# Fitting an antibody to region 4 of sigma-70

The starting design was an antibody Fv that sat across several helices and a connecting loop of its target, region 4 of sigma-70 from Mycoplasmatota.

Target: MNKDIKDIENREHLLELFDKFNSFLTQTQKQAFQLYFIEDLSYSEVANITATTRSGAYDSVNKAIKKLLDIEAKMQ

Starting design: VH: QVQLVQSGAEVKKPGASVKVSCKASGYTFTYTFMHWVRQAPGQGLEWMGRINLRYNTIKYAPRLQDRVTMTRDTSTSTVYMELSSLRSEDTAVYYCARQRYSGPQYFDYWGQGTTVTVSS VL: DVVMTQSPLSLPVTLGQPASISCKSSQSLEDDYEPTRFNWFQQRPGQSPRRLIYEVSKRASGVPDRFSGSGSGTDFTLKISRVEAEDVGVYYCMQAKHHPHTFGQGTRLEIK

VH covered the target's helix from Arg11 to Asp19, VL reached Tyr43 and Tyr58, and the chains met at the loop residue Asp40. Numbering is sequential along each chain. Binder residues are marked VH or VL, and unmarked residues are the target's. All structures and binding effects here came from a prediction model, not a laboratory test.

## The VL loops and their VH neighbours

The first design changed VL tyrosine 33 to glutamine and VL lysine 97 to leucine. The tyrosine had lain against Tyr43, Arg54, Ser55 and Tyr58, while the lysine's backbone hydrogen-bonded to Ser42. This binder was predicted to bind less avidly than the start. Glutamine kept only Tyr58 and the Ser42 bond disappeared, so either loss could have been responsible.

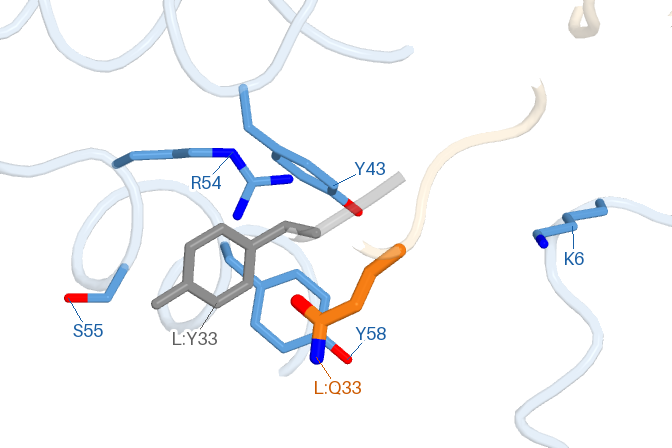
VL tyrosine 33 (gray) to glutamine (orange), with the target's Tyr43, Arg54, Ser55 and Tyr58 in blue. Throughout, dashed lines are the polar contacts of just the one model drawn; the text follows the consensus of the predictions, so the two can differ.

Next came VH asparagine 52 to leucine and VL arginine 37 to leucine. The asparagine had bonded to Ile38's backbone, and the arginine to Leu41's backbone and, through a salt bridge, to Asp40. In the model, the pair greatly impaired binding. VH Leu52 rested on Ile38, VL Leu37 made no lasting contact, and the binder shifted. VH Gln99 also lost its bond to Asp40, suggesting a wider disturbance around the loop.

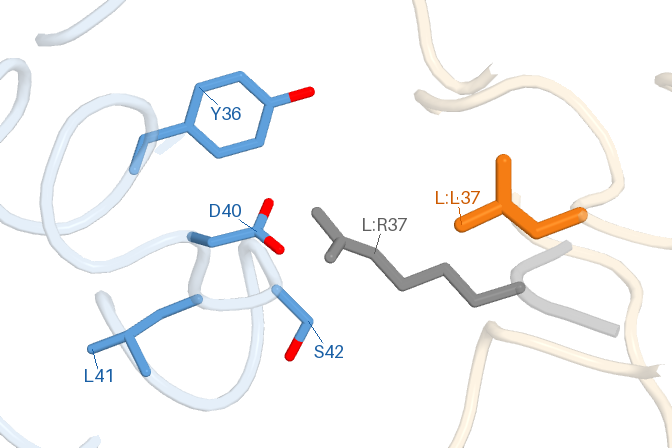
VL arginine 37 to leucine, beside the target's Asp40 and Leu41.

Another design combined VL arginine 37 to threonine with VL glutamate 34 to glutamine. The glutamate had hydrogen-bonded to Tyr36 and touched Tyr43. With both in place, predicted binding was far looser than the start's. Glutamine only grazed those tyrosines, and threonine seemed too small to reach the loop.

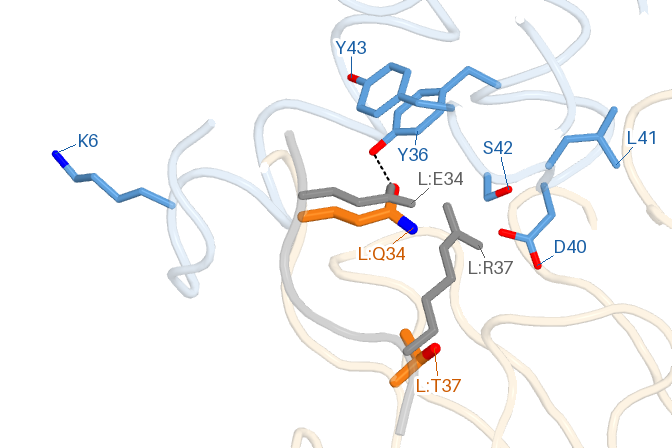
VL glutamate 34 to glutamine and VL arginine 37 to threonine, near the target's Tyr36, Asp40 and Tyr43.

## Along the Arg11 helix

Consider VH tyrosine 101 to asparagine with VL lysine 97 to glutamate, at positions that had touched Arg11 and Ser42 respectively. Predicted affinity rose, making this the best design so far. Asparagine only brushed the helix, glutamate kept the backbone bond to Ser42, and VH Tyr55 and VL Glu34 gained packing against Leu15 and Tyr36. The benefit may have come from neighbours settling closer.

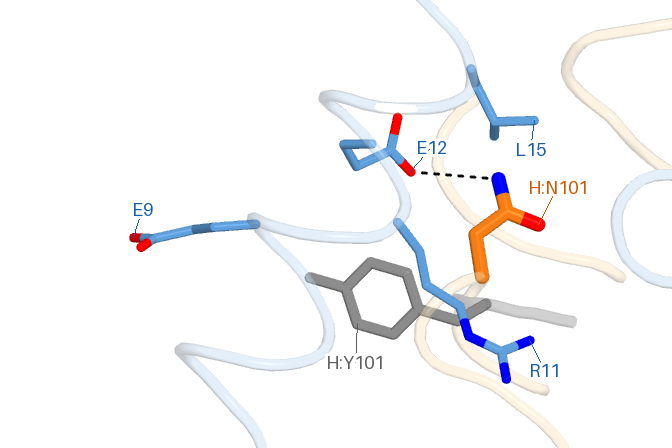
VH tyrosine 101 to asparagine, near the target's Arg11, Glu12 and Leu15.

On that background came VH tyrosine 31 to arginine, where the ring had leaned on Glu12, and VH asparagine 101 to leucine. The prediction classed the pair as affinity-neutral, and neither was kept. Arginine formed a salt bridge with Glu12 and leucine met Leu15, so the contacts left the lack of gain unexplained.

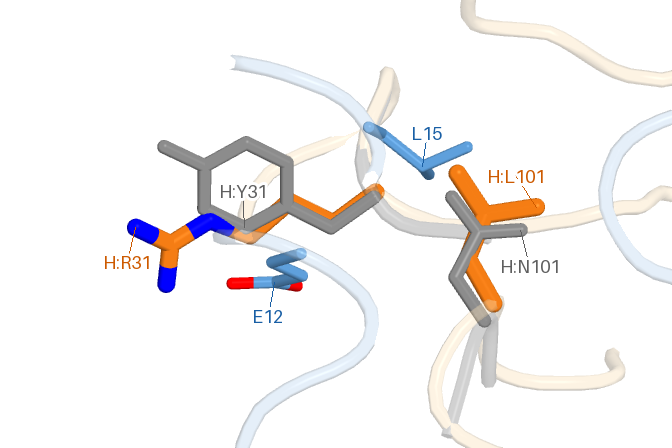
VH tyrosine 31 to arginine and VH asparagine 101 to leucine, with the target's Glu12 and Leu15.

## Around Ile38 and the Asp40 loop

The next replacements were VH arginine 50 to histidine and VH tyrosine 55 to isoleucine. The arginine had salt-bridged Glu39, while the tyrosine covered Leu15 and Ile38 and bonded to Asp19. This binder was expected to bind about as avidly as the best design so far, which stayed in place. Histidine made little contact and isoleucine kept only Ile38, but new contacts from VL His99 to Leu41 and Glu45 perhaps compensated.

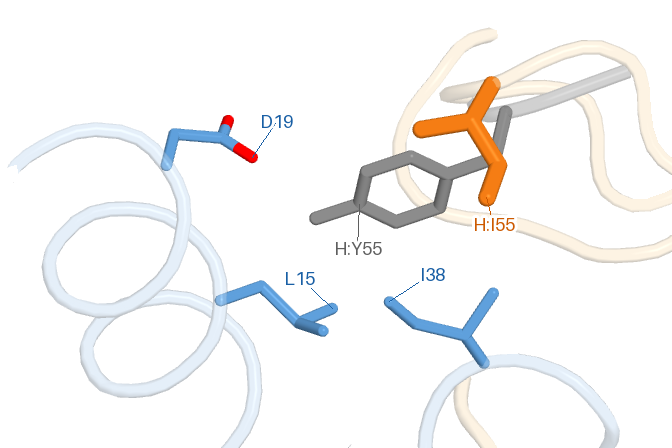
VH tyrosine 55 to isoleucine, with the target's Leu15, Asp19 and Ile38.

VH tyrosine 55 to leucine was then paired with VH lysine 59 to arginine, at a position that had skimmed Leu41. Together they were predicted to impair binding. Arginine gained packing on Leu41 and a salt bridge to Glu45, but leucine held only Ile38, and VH Arg54 left Leu15. Reduced coverage of the helix may have outweighed the gains.

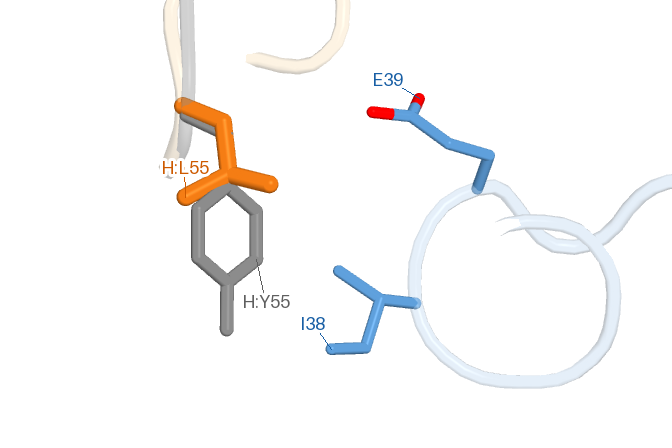
VH tyrosine 55 to leucine near the target's Ile38 and Glu39, with the old binder overlaid on the new pose.

VH arginine 100 to leucine came with VL arginine 37 to tyrosine. The first arginine had touched Ile8, and the second had engaged Asp40, Leu41 and Ser42. Once both were replaced, the modelled binder held about as before, and the pair was set aside. Neither new residue made steady contact, while VL His99 again picked up Leu41 and Glu45. The Asp40 salt bridge was apparently dispensable in this combination.

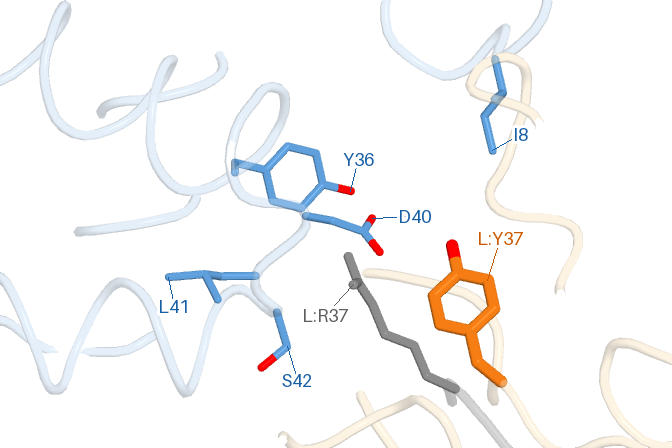
VL arginine 37 to tyrosine, near the target's Asp40, Leu41 and Ser42.

Now take VH phenylalanine 33 to arginine with VH arginine 54 to valine. The ring had rested on Ile38 and Asp40, and the original arginine had touched Leu15 and paired with Asp19. Computed affinity fell far below that of the best design so far. Valine lost both contacts. VH Arg33 bonded to Phe37's backbone but gave up Ile38 and lay close to Arg11, where like charges probably repelled.

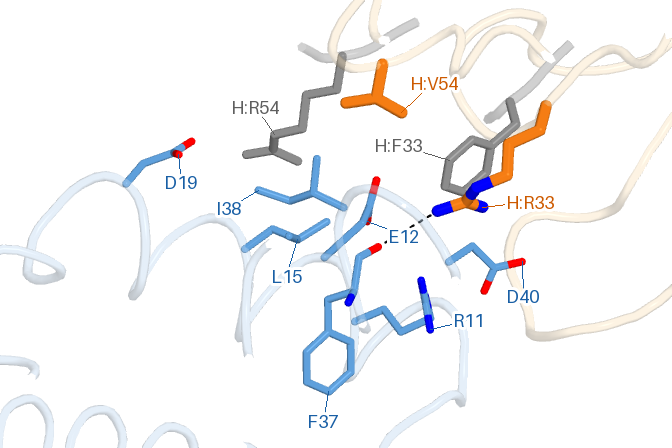
VH phenylalanine 33 to arginine and VH arginine 54 to valine, with the target's Arg11, Asp19, Ile38 and Asp40.

The following design changed VH asparagine 52 to glutamine and VL aspartate 31 to tyrosine. The asparagine had bonded to Ile38's backbone, and the aspartate had grazed Ser42 and Tyr43. The pair was modelled as affinity-neutral and not carried forward. Glutamine lost the bond and tyrosine found no stable partner, though new contacts from VH Tyr31 to Leu15 and Asp19 may have balanced this.

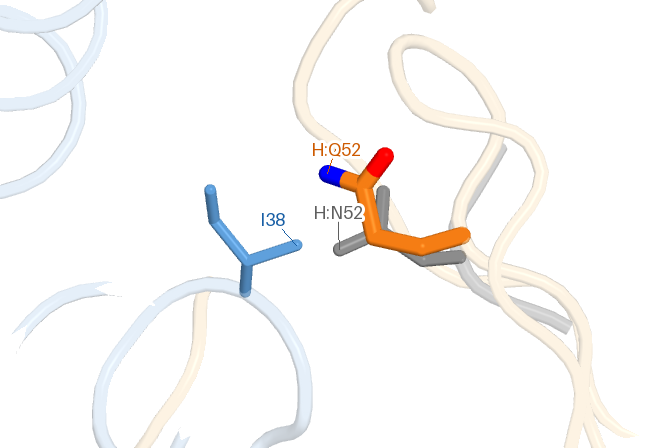
VH asparagine 52 to glutamine, beside the target's Ile38.

VH phenylalanine 33 to isoleucine and VL arginine 37 to valine replaced two residues that had both touched Asp40. This binder was expected to bind far less avidly than the best design so far. It could not be placed reliably, leaving no contacts to interpret. Shrinking both side chains may have left the loop poorly supported.

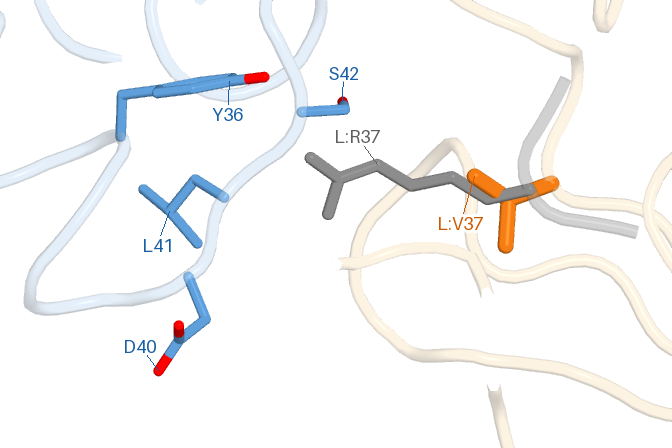
VL arginine 37 to valine, with the target's Tyr36 and Asp40 to Ser42.

## The acidic side chains facing VH

VH tyrosine 31 to arginine returned, now with VH threonine 57 to valine. The tyrosine had leaned on Glu12, and the threonine had scarcely reached Ile38 and Glu39. The pair improved predicted binding, and both were kept. Arginine salt-bridged Glu12 and valine packed against Ile38 and Glu39, although VH Arg50 lost its bridge to Glu39. Since the same arginine had appeared in a neutral pair, valine's nonpolar surface plausibly contributed, but neither replacement was tested alone.

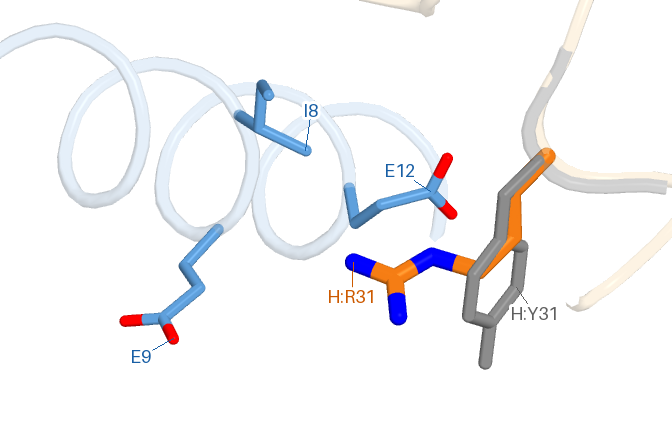
VH tyrosine 31 to arginine, near the target's Ile8, Glu9 and Glu12.

Then came VH arginine 50 to lysine and VH tyrosine 55 to phenylalanine, where the old residues had bonded to Glu39's backbone and to Asp19 respectively. With these in place, modelled binding was much as before, and neither was retained. Lysine kept the backbone bond and added a salt bridge to Asp40. Phenylalanine preserved the ring's packing, suggesting that the hydroxyl was not essential.

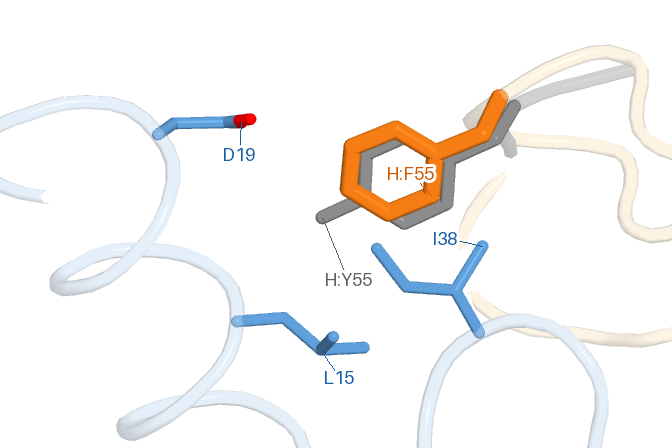
VH tyrosine 55 to phenylalanine, with the target's Leu15, Asp19 and Ile38.

## The helices on either side of the loop

Consider VH arginine 100 to leucine again, this time with VL histidine 98 to tyrosine. The arginine had rested on Ile8, and the histidine had only brushed Ser44 and Glu45. Predicted affinity rose, and this became the best design so far. Leucine kept Ile8, tyrosine lay against Ser44 and Glu45, and VL Glu97 engaged Ser42 more closely. The larger ring probably fitted this surface better, though the gain belonged to the pair.

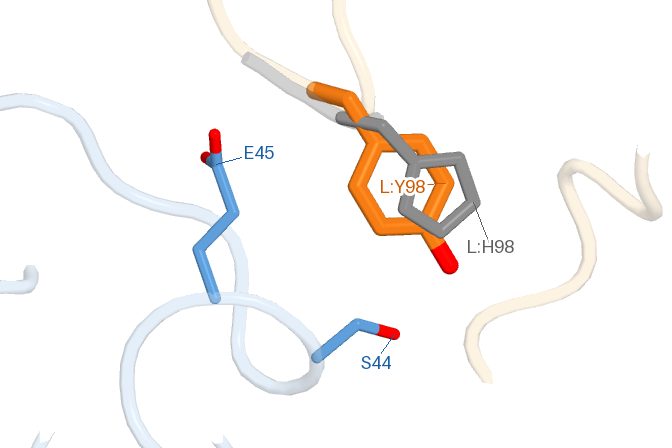
VL histidine 98 to tyrosine, beside the target's Ser44 and Glu45.

VH arginine 54 to tryptophan was combined with VH glutamine 99 to histidine. The arginine had bridged Glu12 and Asp19 across Leu15, and the glutamine had bonded to Asp40. The model classed the pair as affinity-neutral, so it was dropped. Tryptophan spread over Glu12, Leu15 and Glu16 and hydrogen-bonded to Asp19, while histidine hardly met Asp40. Broad packing may have offset the lost polar contacts.

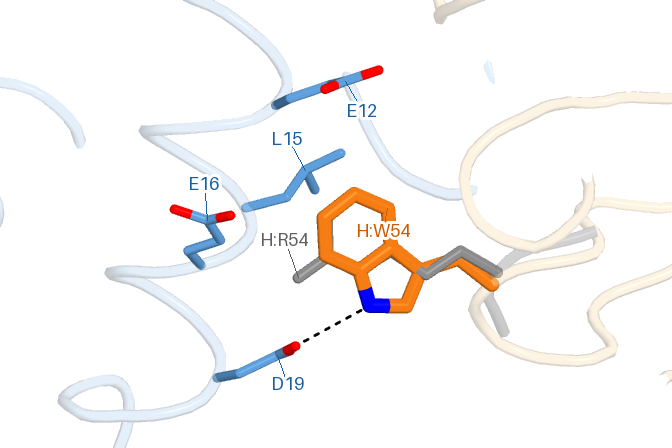
VH arginine 54 to tryptophan, with the target's Glu12, Leu15, Glu16 and Asp19.

Another design joined VH arginine 50 to lysine with VL tyrosine 33 to phenylalanine. The arginine had held Glu39, and the tyrosine had covered Tyr43, Arg54, Ser55 and Tyr58. This binder was expected to bind about as avidly as the best design so far and was not adopted. Lysine again reached Asp40, and phenylalanine kept the tyrosine's partners, suggesting that the ring mattered more than its hydroxyl.

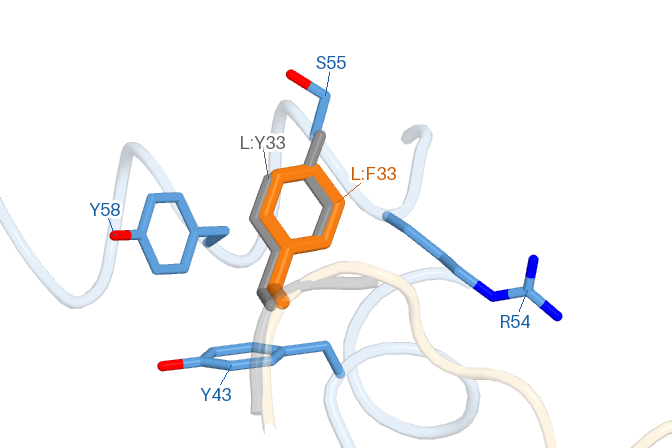
VL tyrosine 33 to phenylalanine, with the target's Tyr43, Arg54, Ser55 and Tyr58.

## The whole interface

The best design overall carried VH Arg31, Val57, Leu100 and Asn101 with VL Glu97 and Tyr98. It was predicted to bind far better than the start, through a confidently modelled interface.

Final design: VH: QVQLVQSGAEVKKPGASVKVSCKASGYTFTRTFMHWVRQAPGQGLEWMGRINLRYNVIKYAPRLQDRVTMTRDTSTSTVYMELSSLRSEDTAVYYCARQLNSGPQYFDYWGQGTTVTVSS VL: DVVMTQSPLSLPVTLGQPASISCKSSQSLEDDYEPTRFNWFQQRPGQSPRRLIYEVSKRASGVPDRFSGSGSGTDFTLKISRVEAEDVGVYYCMQAEYHPHTFGQGTRLEIK

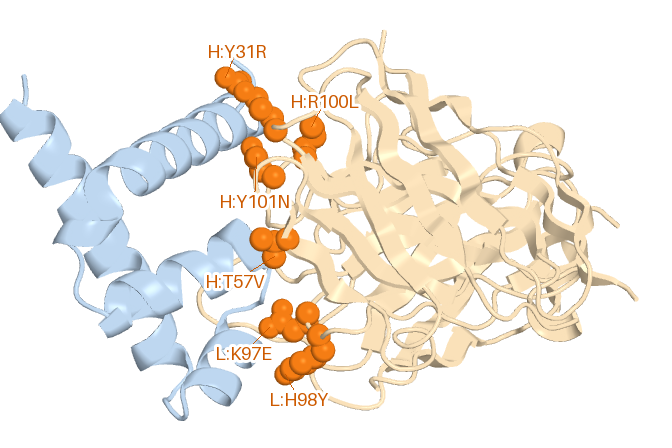
The final complex, with the target pale blue, the binder pale orange and side chains that differ from the start as orange spheres.

Along the target's acidic helix, the predictions favored VH Arg31 and Arg54 facing Glu12 and Asp19, although tryptophan was tolerated at VH 54. Around Ile38 they favored nonpolar packing from VH Phe33, Tyr55 and Val57. Asp40 was best served in this series by a surround of polar partners: VH Gln99, VH Tyr106, the VH Gly103 backbone and VL Arg37. Beyond the loop, the preference was for aromatic rings at VL 33, against Tyr43 and Tyr58, and at VL 98, over Ser44 and Glu45, with VL Glu97 bonding to Ser42.

Because replacements came in pairs, the warnings are inferences. The predictions favored keeping the ring at VH 33, keeping positive charge away from Arg11, and avoiding smaller side chains at VL 37, where leucine, threonine and valine each accompanied a large loss but tyrosine did not. An added salt bridge was no guarantee of better predicted binding, and every gain came with new packing.